Biochemist: A cysteine on a short helix marks this site on a bacterial YhcH/YjgK/YiaL family protein, and the binder is a 65-residue miniprotein.

The target sequence is MIYDSLVNFCDYLCLHPHFKSVHAFIKENNMAAMAEGKYEVNNQGAFVLISEYNTKEISEGFIECHRKYIDIQILLEGRERIGICNILECKEYPYDPDKDLQKLAGEVSFIKMAPEHFVIFFPRDGHMTQIKCGDFPEKVRKVVFKVPILSLTS

The starting binder is QPIIVITNPGNAELYRLFLLGYLGGRELTEEEFAAMEKFIRETISPEDREFFLEQFRELKEAQQQ

Structural biologist: The binder's first strand pairs with the target's N-terminal strand, its helices surround target C14 and L15, and a loop follows the target's tail. All structures are computed, and outcomes reflect their interface scores rather than measurements.

Biochemist: What does N8→H/L19→Q/F51→V do to the binder?

Structural biologist: The predicted effect is strongly negative, and no reliable pose emerges. In the parent, the best design so far, L19 rests on target I2, Y12 and L15, and F51 on target C14, H16 and P17. Added polarity and reduced bulk could each weaken that packing.

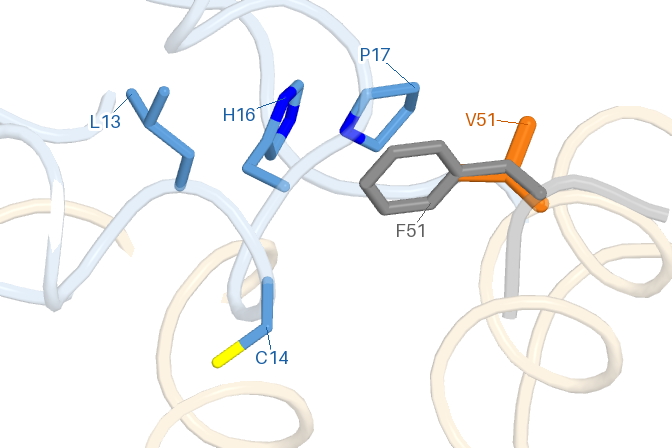
F51→V on the parent's pose near target C14, H16 and P17, with the old side chain gray, the new one orange and target residues blue. Each close-up shows one of several predicted models, with close polar atoms joined by dashes; the text follows the consensus of the predictions, so the two can differ.

Biochemist: And E47→H?

Structural biologist: Predicted binding is essentially unchanged. This third-helix position trades a glancing contact with target S151 for one with target Q44, suggesting that it is peripheral.

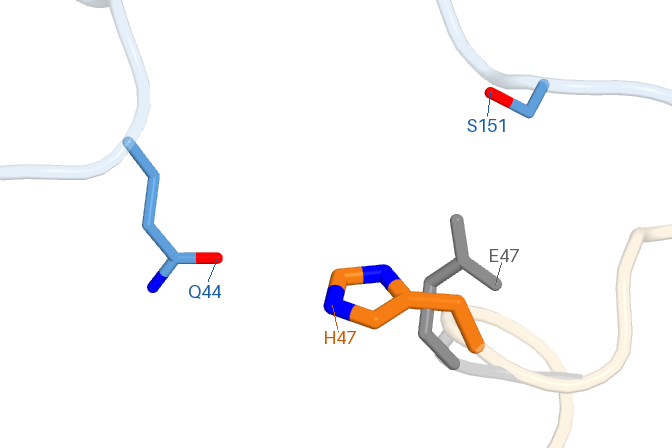
E47→H with target Q44 and S151.

Biochemist: What about Y15→M/E42→R/F51→L?

Structural biologist: It scores far below the parent and cannot be placed with confidence. It removes the rings of F51 and of Y15, which lies against target L15 and F122. Either loss may matter, though the charge reversal at binder 42 confounds the comparison.

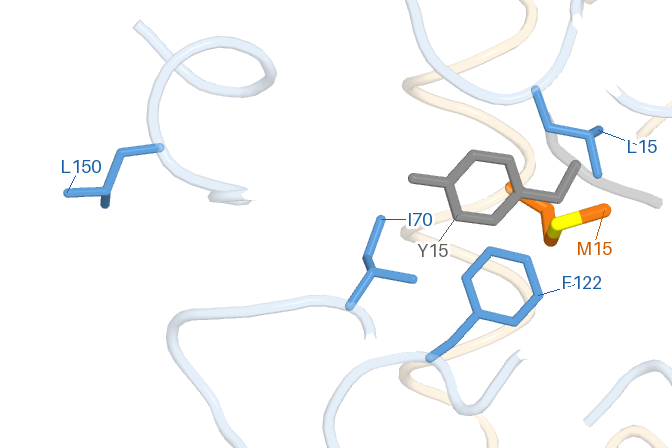
Y15→M with target L15, I70, F122 and L150.

Biochemist: How does I6→L fare?

Structural biologist: Predicted affinity increases sharply, making this the new parent. Isoleucine, in the loop after the binder's strand, has no stable contact, while leucine grazes target F122. So little contact hardly explains the gain; leucine's branching may suit the loop better.

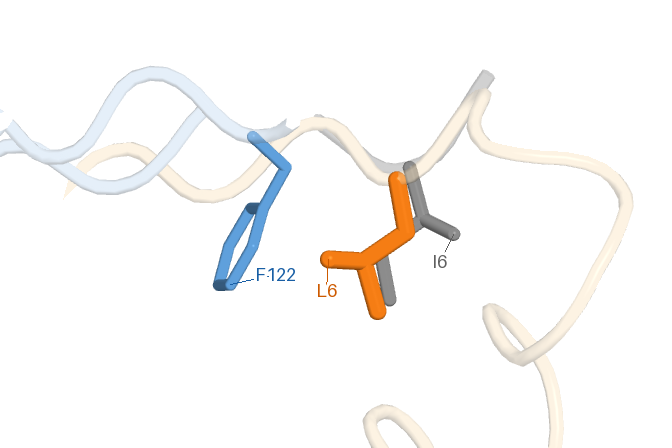
I6→L with target F122.

Biochemist: And I44→V?

Structural biologist: It is predicted to impair binding. Both loop residues brush the target's tail, but the shorter valine no longer reaches target L150. A new hydrogen bond from binder D48 to the backbone of target S151 apparently does not compensate.

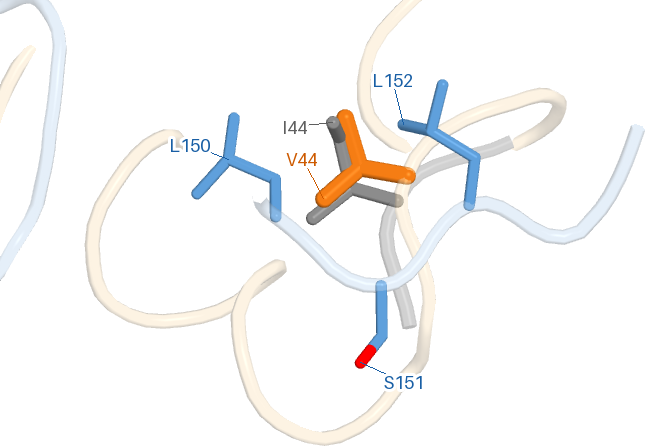
I44→V with target L150, S151 and L152.

Biochemist: What happens with P2→F/I4→S/N8→I?

Structural biologist: Predicted affinity decreases steeply, and the pose becomes uncertain. The parent's P2 sits against target D4 and its I4 against target I2. Serine gives up a nonpolar, strand-favoring side chain, a plausible but unisolated cause.

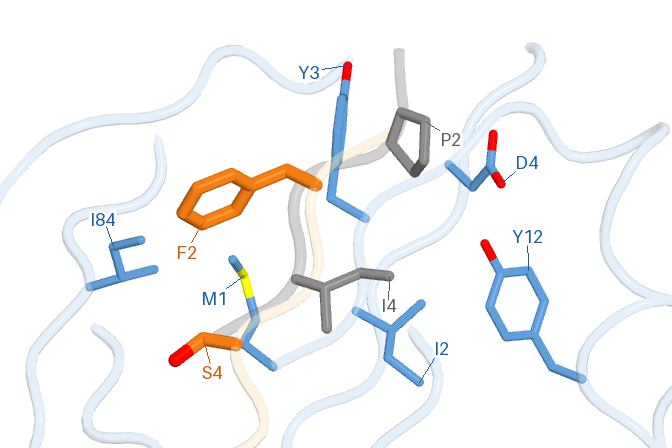
P2→F/I4→S with target I2, Y3, D4 and Y12.

Biochemist: And F51→M alone?

Structural biologist: The predicted effect is severely negative, with no dependable pose. Methionine is hydrophobic too, so target C14, H16 and P17 seem to need the flat, rigid face of phenylalanine.

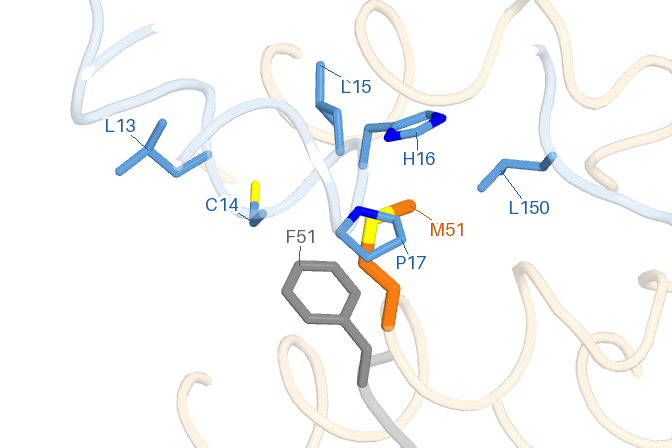
F51→M on the parent's pose, with target C14, H16 and P17.

Biochemist: What of I3→F/L19→T/L23→I?

Structural biologist: This variant scores far below the parent, and its placement is unresolved. Binder I3 pairs with target Y3 and contacts target I111, while both leucines lean on target Y12. A bulkier strand residue could crowd the pairing, and beta-branched residues could unsettle the helix.

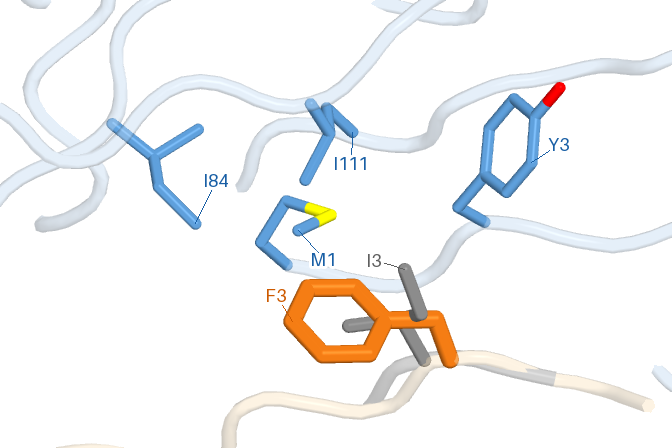
I3→F with target M1, Y3, I84 and I111.

Biochemist: How about L6→H?

Structural biologist: It is predicted to impair binding greatly. The light touch on target F122 disappears, although binder V5 gains packing against target M1. The more polar ring may fit this loop poorly.

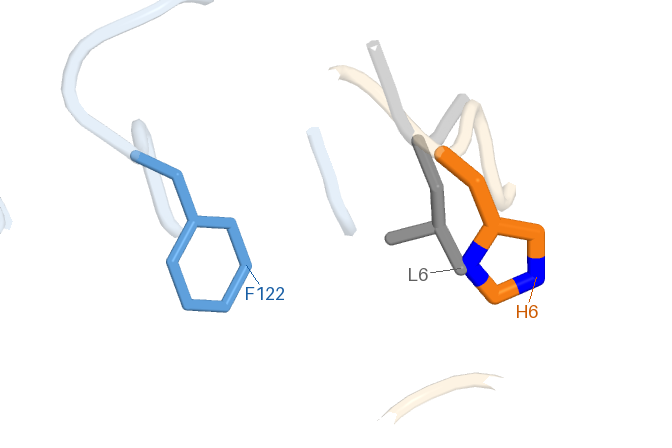
L6→H with target F122.

Biochemist: And N8→G/G24→F/F52→Y?

Structural biologist: Predicted affinity decreases. Binder positions 8 and 24 make no lasting contact before or after. Y52 keeps phenylalanine's packing on target L15, P17 and L150 and adds a hydrogen bond to that L15's backbone, so the contacts leave the decline unexplained.

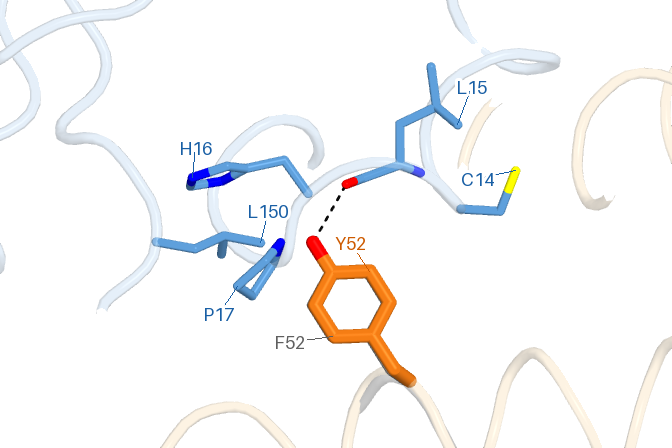
F52→Y with target L15, P17 and L150.

Biochemist: What does L6→Y do?

Structural biologist: It scores far below the parent. Like histidine, tyrosine loses contact with target F122. Since isoleucine also trails leucine, the preference seems to involve shape as well as hydrophobicity.

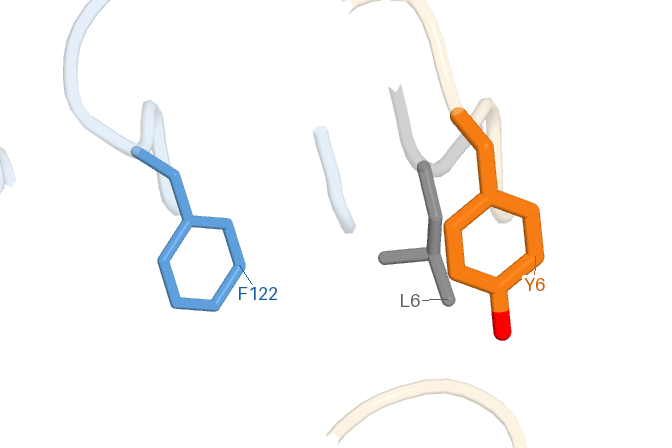
L6→Y with target F122.

Biochemist: And L23→K?

Structural biologist: The predicted effect is positive, and it carries forward. From the first helix, lysine keeps leucine's packing on target D11 and Y12, adding salt bridges to target D4 and D11 and a hydrogen bond to Y12. A long nonpolar stem with a positive tip appears well matched to this acidic edge.

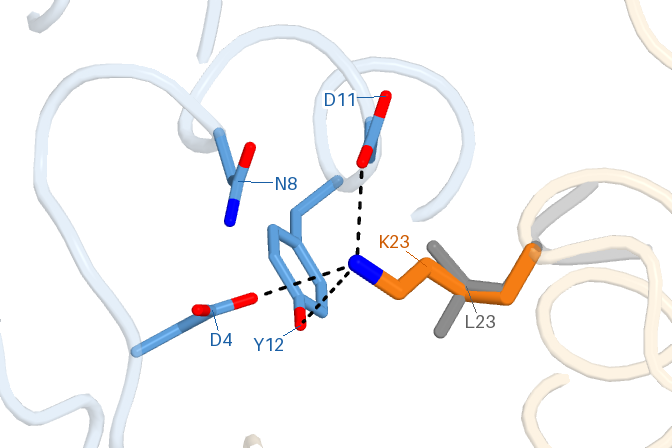
L23→K with target D4, N8, D11 and Y12.

Biochemist: What about E42→K/F51→R/Q55→R?

Structural biologist: Predicted affinity decreases drastically, leaving no trustworthy pose. Binder F51 and Q55 both cover target C14, where arginines would bring charge to a largely nonpolar patch. That fits the sensitivity of F51, though the other substitutions may contribute.

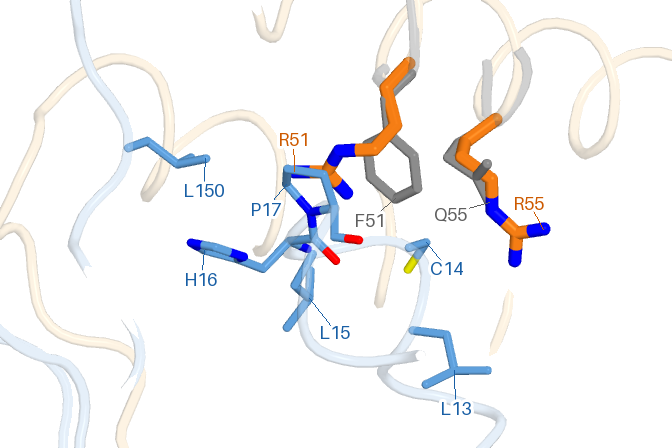
F51→R/Q55→R on the parent's pose, with target C14, H16 and P17.

Biochemist: And K23→W?

Structural biologist: It is predicted to impair binding. Tryptophan still meets target Y12, but the salt bridges and hydrogen bond vanish, and nearby packing rearranges. Bulk seems a poor replacement for charge here.

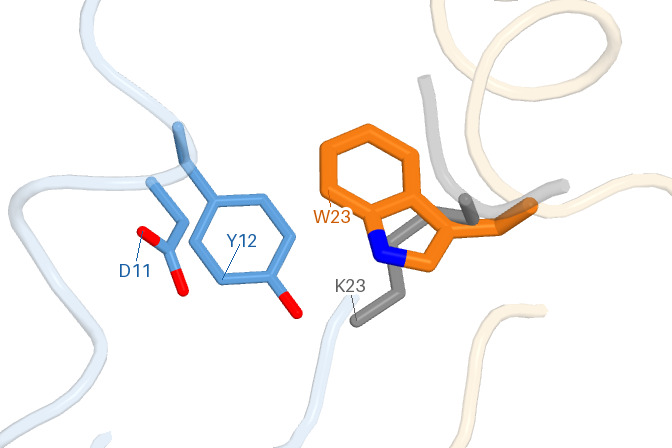
K23→W, with the parent laid onto the variant's pose, near target D11 and Y12.

Biochemist: How does T43→Q compare?

Structural biologist: It scores level with the parent. Both residues, in the second helix, hydrogen-bond to target T153 through backbone atoms, which probably explains the tolerance.

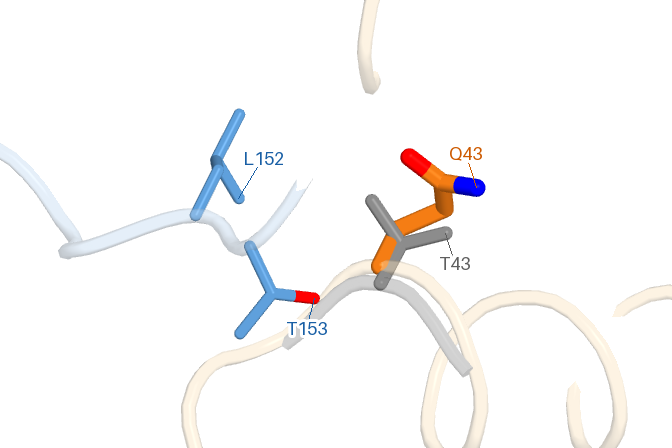
T43→Q with target L152 and T153.

Biochemist: And I44→V/D48→Y/F56→V?

Structural biologist: Predicted affinity increases, so this becomes the parent. Binder D48 only skims target P17 and L150, whereas Y48 settles against both. V44 and V56 have no stable target contact, and the hydrogen bonds to target T153 are lost. The new ring is a plausible contributor, since I44→V alone scores lower, but it is never isolated.

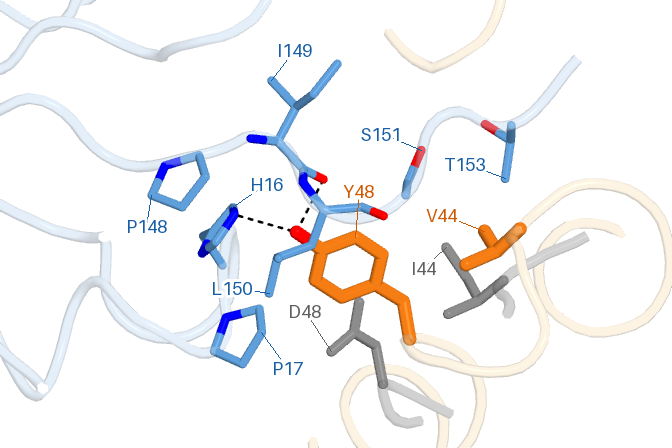
I44→V/D48→Y with target P17, L150, S151 and T153.

Biochemist: What about Y15→L?

Structural biologist: The predicted effect is strongly negative. Leucine contacts target L15 and F122 just as tyrosine does, so the contacts offer no explanation. The broader aromatic surface may fill the space better.

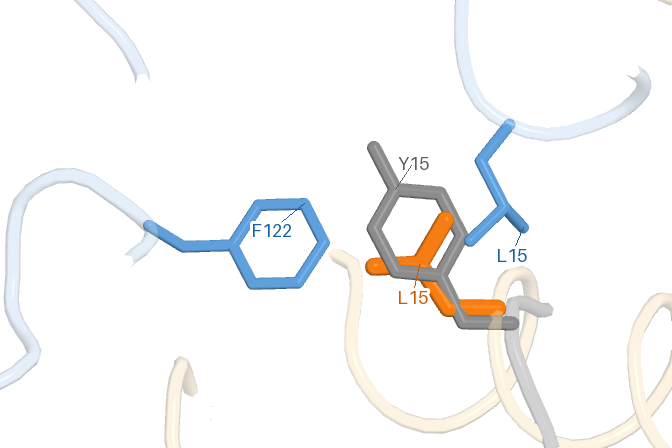
Y15→L with target L15 and F122.

Biochemist: And V5→I/F18→L/G24→F?

Structural biologist: Together they are predicted to improve binding, and all are kept. Binder I5 preserves the backbone hydrogen bond to target M1, L18 contacts target L15 as well as C14, and F24 makes no persistent contact. Leucine may nestle better against the target's helix, but the credit cannot be divided.

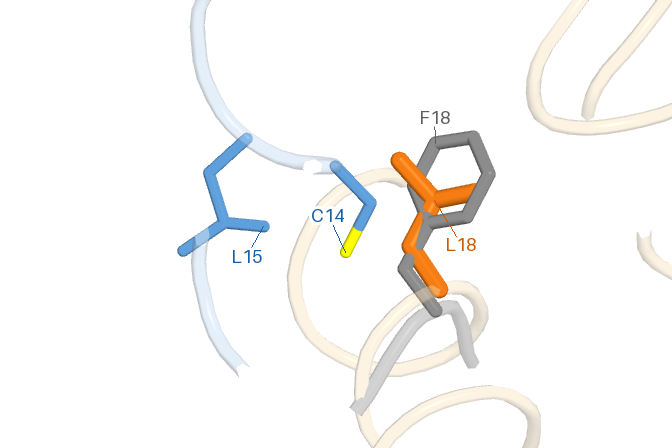
F18→L with target C14 and L15.

Biochemist: What does Y15→L do in this parent?

Structural biologist: Again it scores far below. Contacts with target L15 and F122 persist, but binder I3 loses its backbone pairing with target Y3, and binder P2 leaves target D4. Tyrosine may help hold the neighboring strand in place.

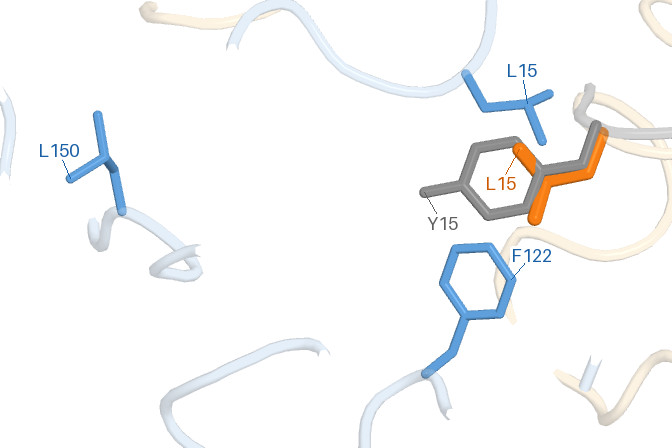
Y15→L with target L15, F122 and L150.

Biochemist: Which design is best overall?

Structural biologist: The one carrying V5→I/I6→L/F18→L/L23→K/G24→F/I44→V/D48→Y/F56→V, which scores far above the start and has a confidently predicted interface.

Its sequence is QPIIILTNPGNAELYRLLLLGYKFGRELTEEEFAAMEKFIRETVSPEYREFFLEQVRELKEAQQQ

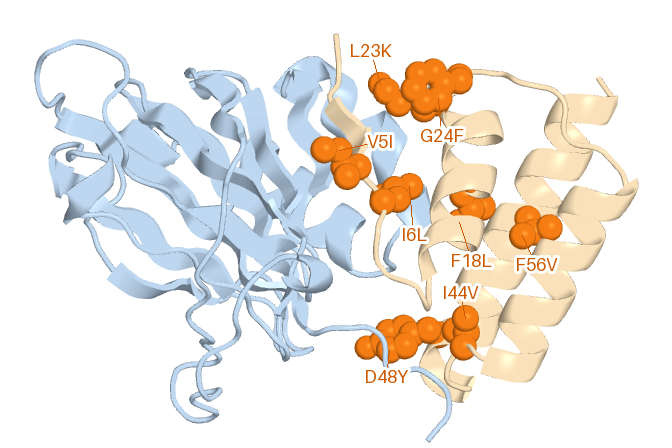
The final complex, with the target pale blue, the binder pale orange and substituted side chains as orange spheres.

Biochemist: So what does this target want from a binder?

Structural biologist: The predictions favor a nonpolar strand at binder 3 to 5, paired with target M1 to Y3 and followed by leucine at 6. They favor binder Y15 against target L15 and F122, F51 over target C14, H16 and P17, and K23 beside target D4 and D11. Binder L18, L19, Y22, Y48 and F52 complete the hydrophobic cover, though their individual roles are less certain. Binder 43 and 47 tolerate the substitutions tried. The changes to avoid, as modelled, are replacing the rings at binder 15 or 51 with aliphatic chains, putting histidine or tyrosine at 6, and trading the charge at 23 for bulk.